# Substitutions in a minibinder against a Eubacteriales helix-turn-helix domain protein

The target was a helix-turn-helix domain protein from Eubacteriales.

Target sequence: MSQSALTFGNFINKKRKIKGITQKNVADALGVTTVYVCDIEKNRRYPPTKGDMLSKLAKILTLNEDEKNILYDLAGSDKGCAPPDLTEYIMSSDIIRTALRTAKKKATTDDWQQFIDNLHKK

Starting binder sequence: SNETPEQKARRIEYRLMFSRLLAIQTALRRQIEKNKGDKKKVAELERQLAIVAKMMEKILDLL

Backbone model:
Amino acid sequence: MSQSALTFGNFINKKRKIKGITQKNVADALGVTTVYVCDIEKNRRYPPTKGDMLSKLAKILTLNEDEKNILYDLAGSDKGCAPPDLTEYIMSSDIIRTALRTAKKKATTDDWQQFIDNLHKK
Amino acid sequence: SNETPEQKARRIEYRLMFSRLLAIQTALRRQIEKNKGDKKKVAELERQLAIVAKMMEKILDLL
């Protein structure tokens, strides 16, 4: 594996050390072994995308909203997939998939920004 | 304590920069895979990737 890339594992290691949390603390919170966490951080394993493991990881690392989005983006990027939180959201409802297909064909960046701004007003 | 609007706008800017760099990183990693047999090409791509990844790490320090 290329050591040049910024990966999910690098991000987790960085945030864990900043928060002063041990690999054991993370492992216990996720219900996995410390070795499993070590392997994730060293890029020997793909990011855990099943169930609620990423949301638990975000909580134990005390990630803010932007950092949570980066966590999910890196989890998807390392596996060559869409971010896992978006995958679950997209699959949760037909209206969401319809909106995205419509936006893919017709929406501009300004359309998306207006949509976001309107949602923030709620 | 809550962020000021200016602080939030700056974090959003950094997040967008990170996202752009992530796309570049992804493209570089695909090019490295595509060119596995060409050591000179891979070495150049790895050099570019290291620059991108270092920029991404620096942005993480600012979030």

All structures and binding outcomes below were computed, and none was measured.

## The target's N-terminal loop and the edges of the site

The first variant, p.Ala50Arg/p.Ala53Arg, altered binder helix 2, where Ala50 grazed target Ser4 and Ala53 lay against target Ala5 and Leu6. Its predicted engagement with the target intensified, and it became the running best. Arg50 rested on target Ser4, while Arg53 lay along target Ser4 to Leu6 and hydrogen-bonded to the backbone of Gln3 and Ala5. The long side chains probably suited the exposed backbone of this loop, although their contributions were not separated.

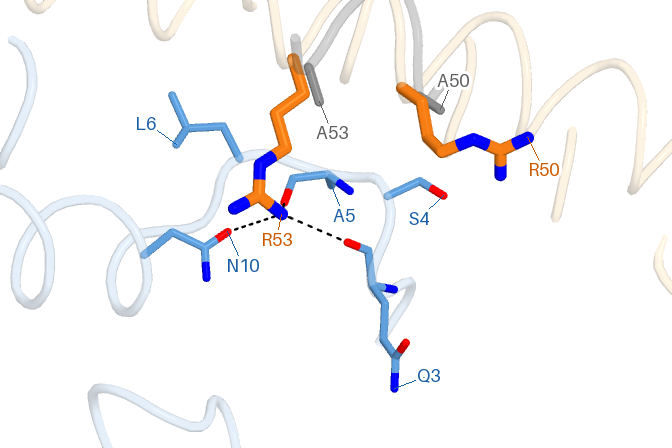
Binder p.Ala50Arg/p.Ala53Arg beside target Gln3 to Leu6 and Asn10, with old side chains in gray, new ones in orange and target residues in blue. Here and below, any dashes link polar atoms that lie close in one sampled model; the text counts only contacts that most of the models share.

In p.Arg11Tyr/p.Leu49Gln, the binder gave up Arg11, a helix 1 residue salt-bridged to target Asp66, and Leu49, a helix 2 residue against target Ser4 and Ala5. Predicted affinity fell far below that of the running best. Tyr11 only brushed Asp66, and Gln49 hydrogen-bonded to Ser4 but left Ala5. Lost charge, lost nonpolar contact or both could have been responsible.

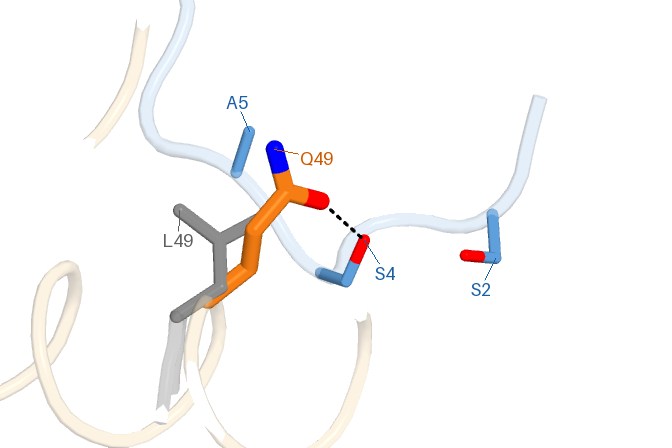
Binder p.Leu49Gln with target Ser2, Ser4 and Ala5.

The substitution p.Asp61Trp replaced the helix 2 residue that paired with target Lys14. In short, the prediction was for worse binding. Trp61 found no stable contact, suggesting that a bulky ring could not stand in for a carboxylate opposite this lysine.

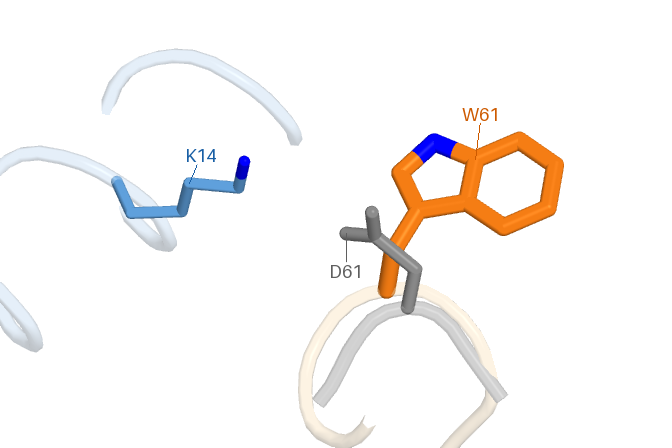
Binder p.Asp61Trp with target Lys14.

Both substitutions in p.Arg11Gly/p.Leu22Ala shortened helix 1 side chains: Arg11 paired with target Asp66, and Leu22 skimmed target Asp73, Leu74 and Ser77. Modelled engagement faded. Gly11 scarcely reached Asp66, and Ala22 made no lasting contact. Besides removing a charge, glycine may have loosened the helix, but neither substitution was tested alone.

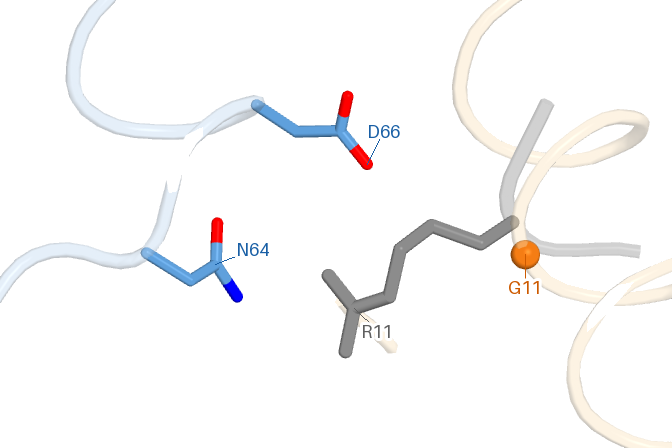
Binder p.Arg11Gly with target Asn64 and Asp66.

The variant p.Arg11Tyr/p.Arg29Ser removed the Asp66 partner again, together with the helix 1 arginine that leaned on target Ala5. Its computed affinity decreased sharply. Tyr11 hardly met Asp66, Ser29 only grazed target Met1 and Ala5, and binder Arg50 and Arg53 no longer packed against target Ser4. This second large loss involving Tyr11 cast suspicion on it without isolating it.

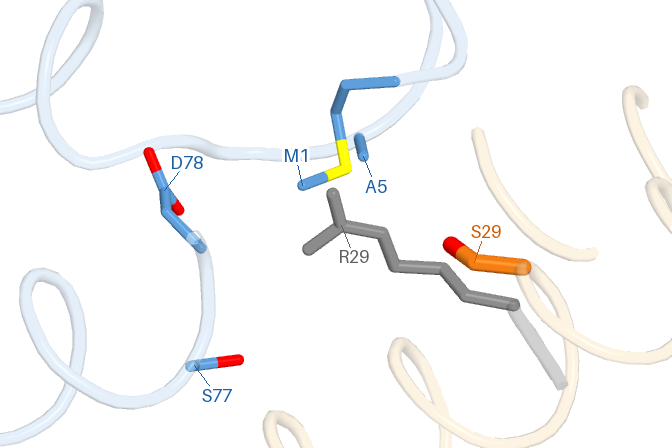
Binder p.Arg29Ser with target Met1, Ala5, Ser77 and Asp78.

In p.Glu46Asn/p.Glu57Gln, two helix 2 acids became amides. Glu46 had hydrogen-bonded to target Ser2 and Ser4, and Glu57 had lain at the fringe of target Leu6 and Lys14. The upshot was weaker predicted binding. Asn46 kept only the bond to Ser2, while Gln57 settled against Lys14. Removing negative charge near that lysine might have mattered, but the contacts did not establish a cause.

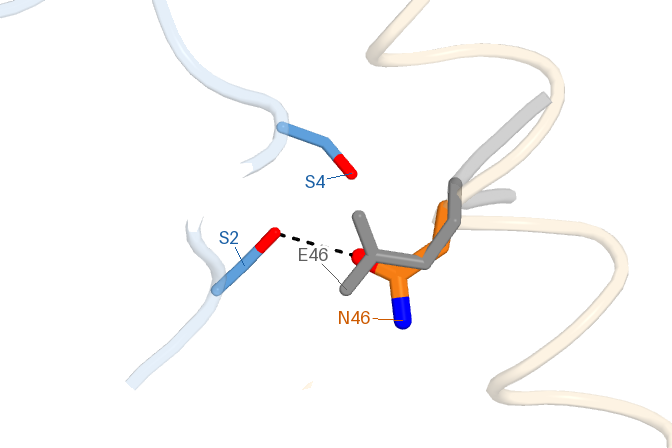
Binder p.Glu46Asn with target Ser2 and Ser4.

The substitution p.Arg11Lys exchanged the partner of target Asp66 for another basic residue. Predicted engagement remained about steady, and the running best kept Arg11. Lys11 made only glancing contact with Asp66. The salt bridge itself therefore appeared dispensable, at least while a positive charge remained nearby.

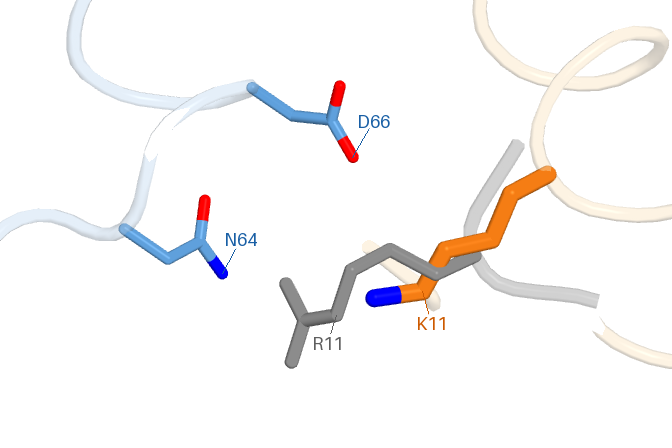
Binder p.Arg11Lys with target Asn64 and Asp66.

## Target Ser4, Leu6 and Phe11

The variant p.Glu46Tyr/p.Arg53Ala replaced the binder residues that hydrogen-bonded to the target's loop, Glu46 at Ser2 and Ser4, and Arg53 at the backbone of Gln3 and Ala5. Its predicted affinity decreased. Tyr46 lay on Ser4 and Ala53 on Ala5 and Leu6, but those hydrogen bonds were gone. Alanine's inability to bond to the loop backbone was a plausible contributor.

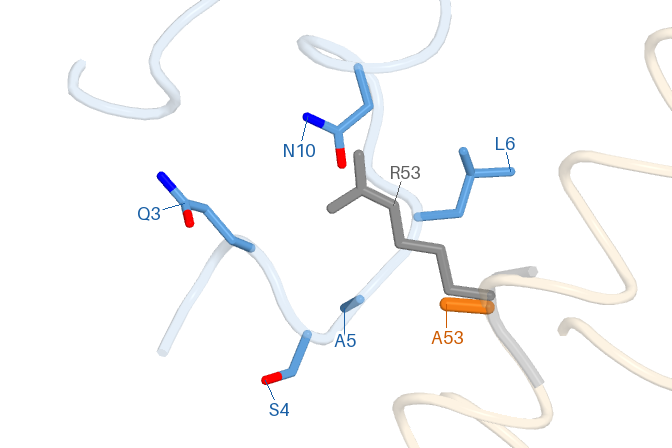
Binder p.Arg53Ala with target Gln3 to Leu6 and Asn10.

In p.Glu46Arg/p.Leu60Ala, the same serine-binding glutamate was changed along with helix 2 Leu60, which nestled among target Phe11, Lys14 and Ile70. Put briefly, binding was expected to be much worse. Arg46 had no stable partner. Ala60 kept Phe11 and made a backbone hydrogen bond to target Lys15, but lost Lys14 and Ile70, probably leaving this largely nonpolar patch underfilled.

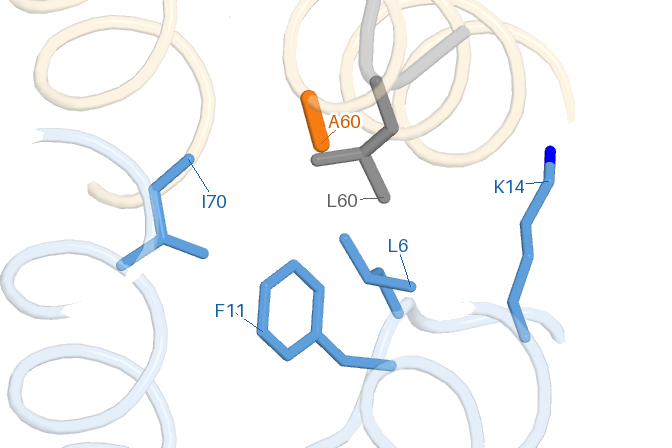
Binder p.Leu60Ala with target Leu6, Phe11, Lys14 and Ile70.

The variant p.Gln25Arg/p.Arg53Glu altered the hold of both binder helices on the loop. Gln25, in helix 1, contacted target Ala5 and Leu6 and hydrogen-bonded to the Leu6 backbone, while Arg53 bonded to the backbone of target Gln3 and Ala5. Predicted engagement faded severely. The complex could not be modelled reliably, so new contacts could not be assigned. Glutamate cannot normally donate hydrogen bonds as arginine does, which may have contributed.

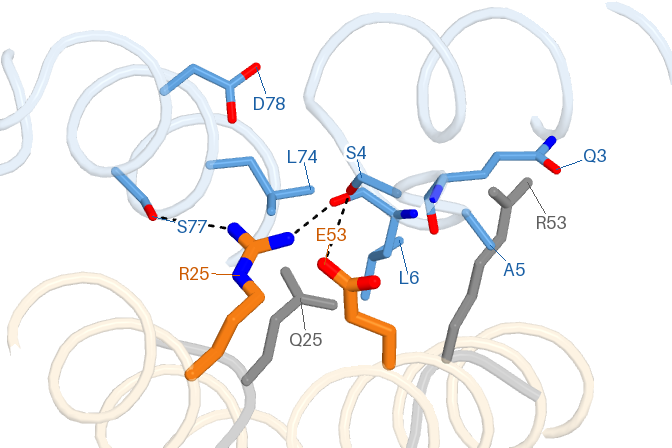
Binder p.Gln25Arg/p.Arg53Glu with target Gln3 to Leu6, Leu74, Ser77 and Asp78.

In p.Gln25Arg/p.Glu46Val, Gln25 at target Ala5 and Leu6 was replaced alongside Glu46 at target Ser2 and Ser4. Modelled affinity dropped steeply. Arg25 kept the bond to the Leu6 backbone, hydrogen-bonded to target Ser77 and formed a salt bridge with target Asp78, but stopped packing on Leu6. Val46 barely reached Ser4. The added polar contacts brought no net benefit, perhaps because arginine fitted this space less well than glutamine.

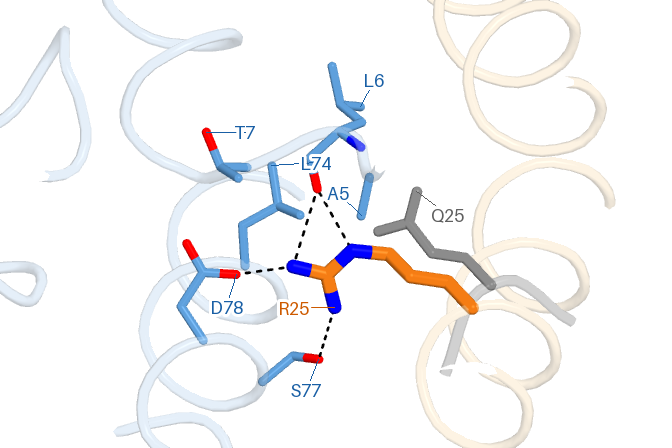
Binder p.Gln25Arg with target Ala5, Leu6, Thr7, Leu74, Ser77 and Asp78.

The variant p.Met17Glu/p.Arg53Ala changed a helix 1 methionine with no regular target contact and the arginine lying along target Gln3 to Leu6. The predicted result was poorer binding. Glu17 also stayed clear of the target, and Ala53 again met Ala5 and Leu6 without hydrogen bonds. This pointed to the loss of Arg53, though an indirect effect of Glu17 was not excluded.

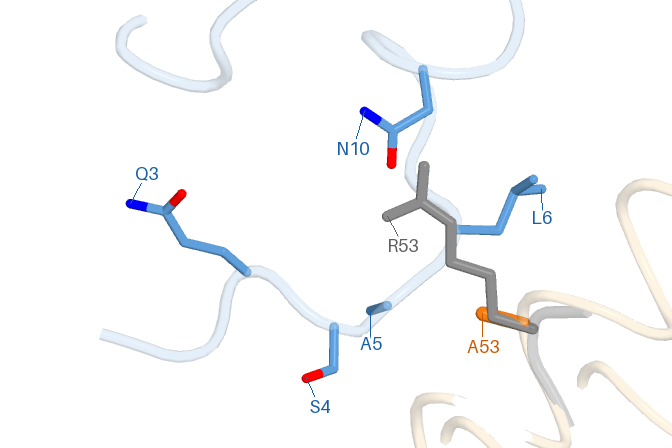
Binder p.Arg53Ala, from the variant also carrying p.Met17Glu, with target Gln3 to Leu6 and Asn10.

The substitution p.Met56Asn replaced a helix 2 side chain that rested on target Leu6. Computed engagement fell greatly, and no dependable binding arrangement emerged. Because this was the only change, position 56 stood out as sensitive. A short polar amide was presumably a poor cover for the leucine, and it may also have weakened the helix.

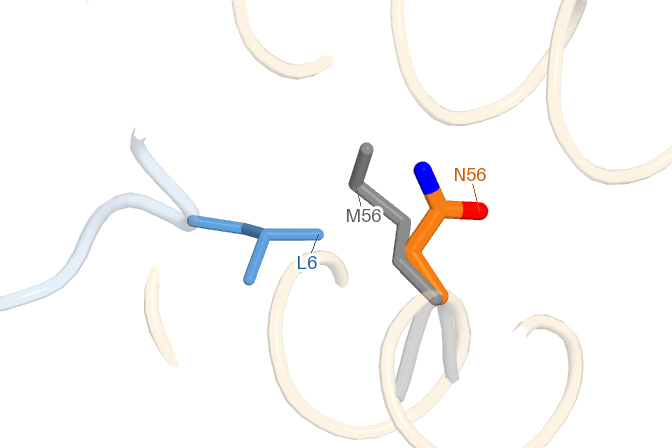
Binder p.Met56Asn, laid onto the earlier design's pose, with target Leu6.

Next, p.Glu46Arg alone reversed the charge of the residue bonded to target Ser2 and Ser4. Predicted affinity was roughly maintained, and the running best kept Glu46. Arg46 only brushed Ser4, so the serine hydrogen bonds seemed to matter little. This implicated Ala60 in the earlier p.Glu46Arg/p.Leu60Ala result and suggested that losing these bonds did not by itself explain the other paired variants at position 46.

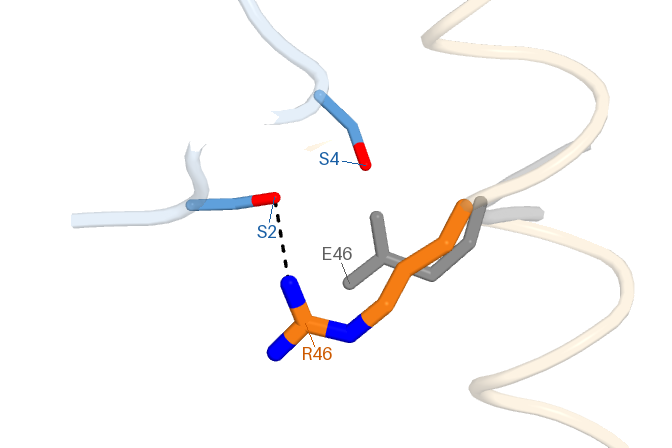
Binder p.Glu46Arg with target Ser2 and Ser4.

The substitution p.Leu60Ile put an isomer in place of the leucine among target Phe11, Lys14 and Ile70. In brief, binding was predicted to improve, and this variant became the running best. Ile60 packed against Phe11 and Ile70 but no longer against Lys14. The contacts did not explain the gain, although a differently branched side chain of equal bulk may have fitted the nonpolar surface more closely.

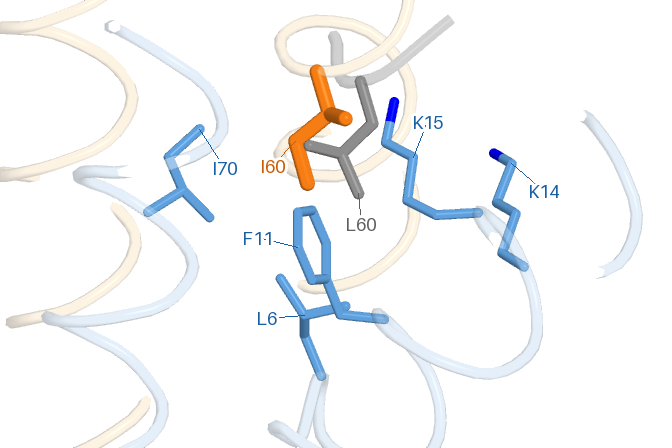
Binder p.Leu60Ile with target Leu6, Phe11, Lys14, Lys15 and Ile70.

In p.Leu49Val/p.Glu57Leu, the changes fell on Leu49, against target Ser4 and Ala5, and on Glu57, which skirted target Leu6 and Lys14. Expected engagement weakened relative to the new running best. Val49 kept the same partners and Leu57 packed on both Leu6 and Lys14, so the contacts gave no clear reason. Valine's lower helix propensity and the loss of an acid near Lys14 were both possible causes.

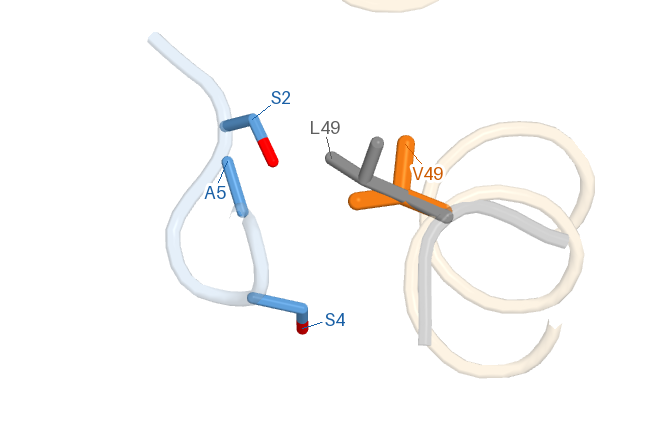
Binder p.Leu49Val with target Ser2, Ser4 and Ala5.

## Binder helix 1 and its neighbors across the interface

The variant p.Ile12Phe/p.Arg15Tyr altered helix 1, where Ile12 had no consistent target contact and Arg15 lay against target Asp66 in a salt bridge. Its predicted affinity increased, and both substitutions were carried into the running best. Phe12 merely grazed Asp66, whereas Tyr15 spread over target Asp66, Asn69 and Ile70 and hydrogen-bonded to Asp73. Binder Phe18 and Leu22 also gained packing on target Leu74 and Asp73, respectively. A ring tipped with a hydroxyl plausibly suited this mixed surface, though Tyr15 was not tested without Phe12.

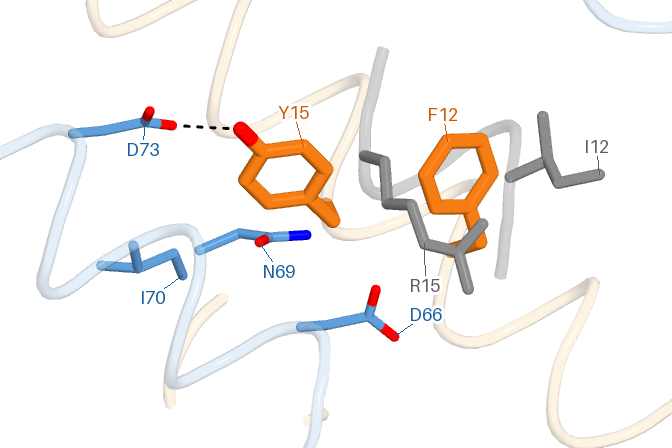
Binder p.Ile12Phe/p.Arg15Tyr with target Asp66, Asn69, Ile70 and Asp73.

In p.Arg11Tyr/p.Arg53Ser, two arginines were replaced. Arg11 now lay on target Asn64 as well as pairing with Asp66, and Arg53 hydrogen-bonded to target Asn10 as well as the loop backbone. The short version was a predicted loss of binding. Tyr11 made only light contact with Asn64 and Asp66. Ser53 kept its packing on target Ala5 and Leu6 and bonded to the Ser4 backbone, but lost the arginine's hydrogen bonds. Either change could have contributed.

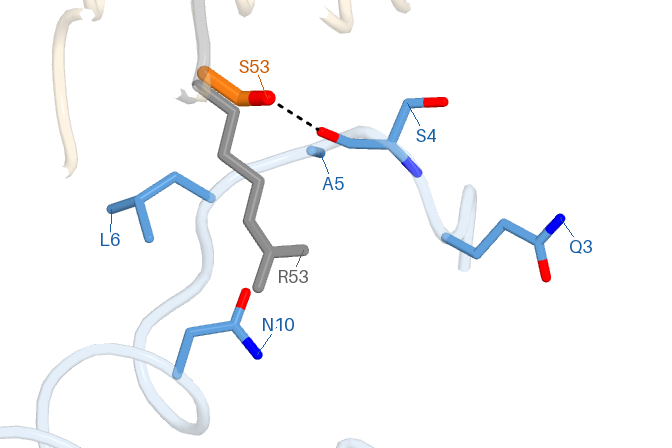
Binder p.Arg53Ser with target Gln3 to Leu6 and Asn10.

The variant p.Phe12Asn/p.Gln25Leu replaced Phe12, at the edge of target Asp66, and Gln25, which lay on target Ala5 and bonded to the Leu6 backbone. Modelled engagement faded markedly. The binder shifted on the target, Asn12 made no stable contact, and Leu25 only skimmed target Ala5 and Ser77. Leucine could not supply the glutamine's hydrogen bond, which may have helped position the binder, but a role for Asn12 remained open.

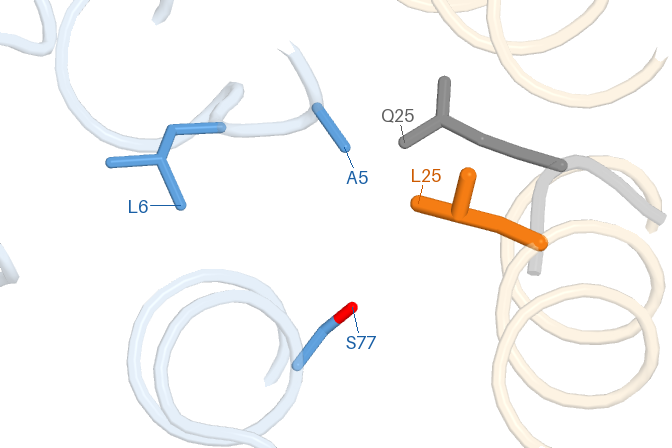
Binder p.Gln25Leu with target Ala5, Leu6 and Ser77.

## What the target wants from a binder

The best design overall carried p.Ile12Phe/p.Arg15Tyr/p.Ala50Arg/p.Ala53Arg/p.Leu60Ile. Its interface was modelled with confidence, and it was predicted to bind far better than the starting design.

Its sequence was: SNETPEQKARRFEYYLMFSRLLAIQTALRRQIEKNKGDKKKVAELERQLRIVRKMMEKIIDLL

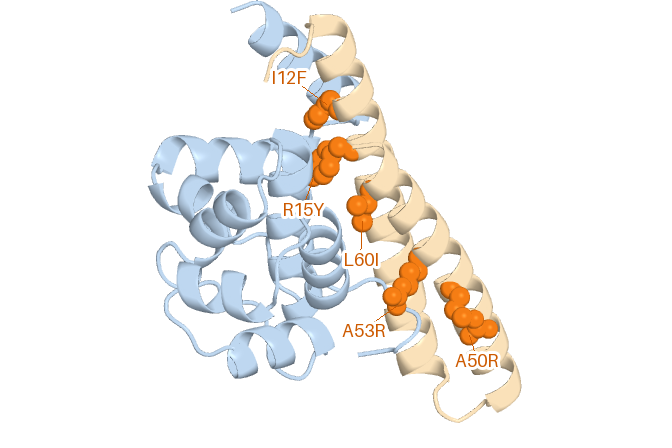
The whole final complex, with the target in pale blue, the binder in pale orange and side chains that differ from the start as orange spheres.

The predictions favored substantial nonpolar side chains over target Leu6, Phe11, Ile70 and Leu74. These were supplied by binder Met56, Ile60 and the untested Phe18. Isoleucine was preferred to leucine at position 60, while shrinking that residue to alanine or placing asparagine at 56 appeared very costly.

Along the target's N-terminal loop, the predictions favored side chains able to hydrogen-bond to the backbone, namely binder Gln25 and Arg53, with Leu49 and Arg50 resting nearby. Every variant replacing Gln25, Arg53 or Leu49 fared worse, though each also carried a second substitution. Binder position 46 tolerated arginine despite the loss of its hydrogen bonds.

Elsewhere, the predictions favored binder Tyr15, introduced with Phe12, across target Asp66 to Asp73, an acid at binder position 61 opposite target Lys14, and arginine or lysine at binder position 11 near target Asp66. They argued against tryptophan at 61 and, less directly, against tyrosine or glycine at 11 and against neutralizing Glu57. Extra contacts alone were an unreliable guide, since variants carrying Arg25 or Leu57 added some and were still predicted to bind less well.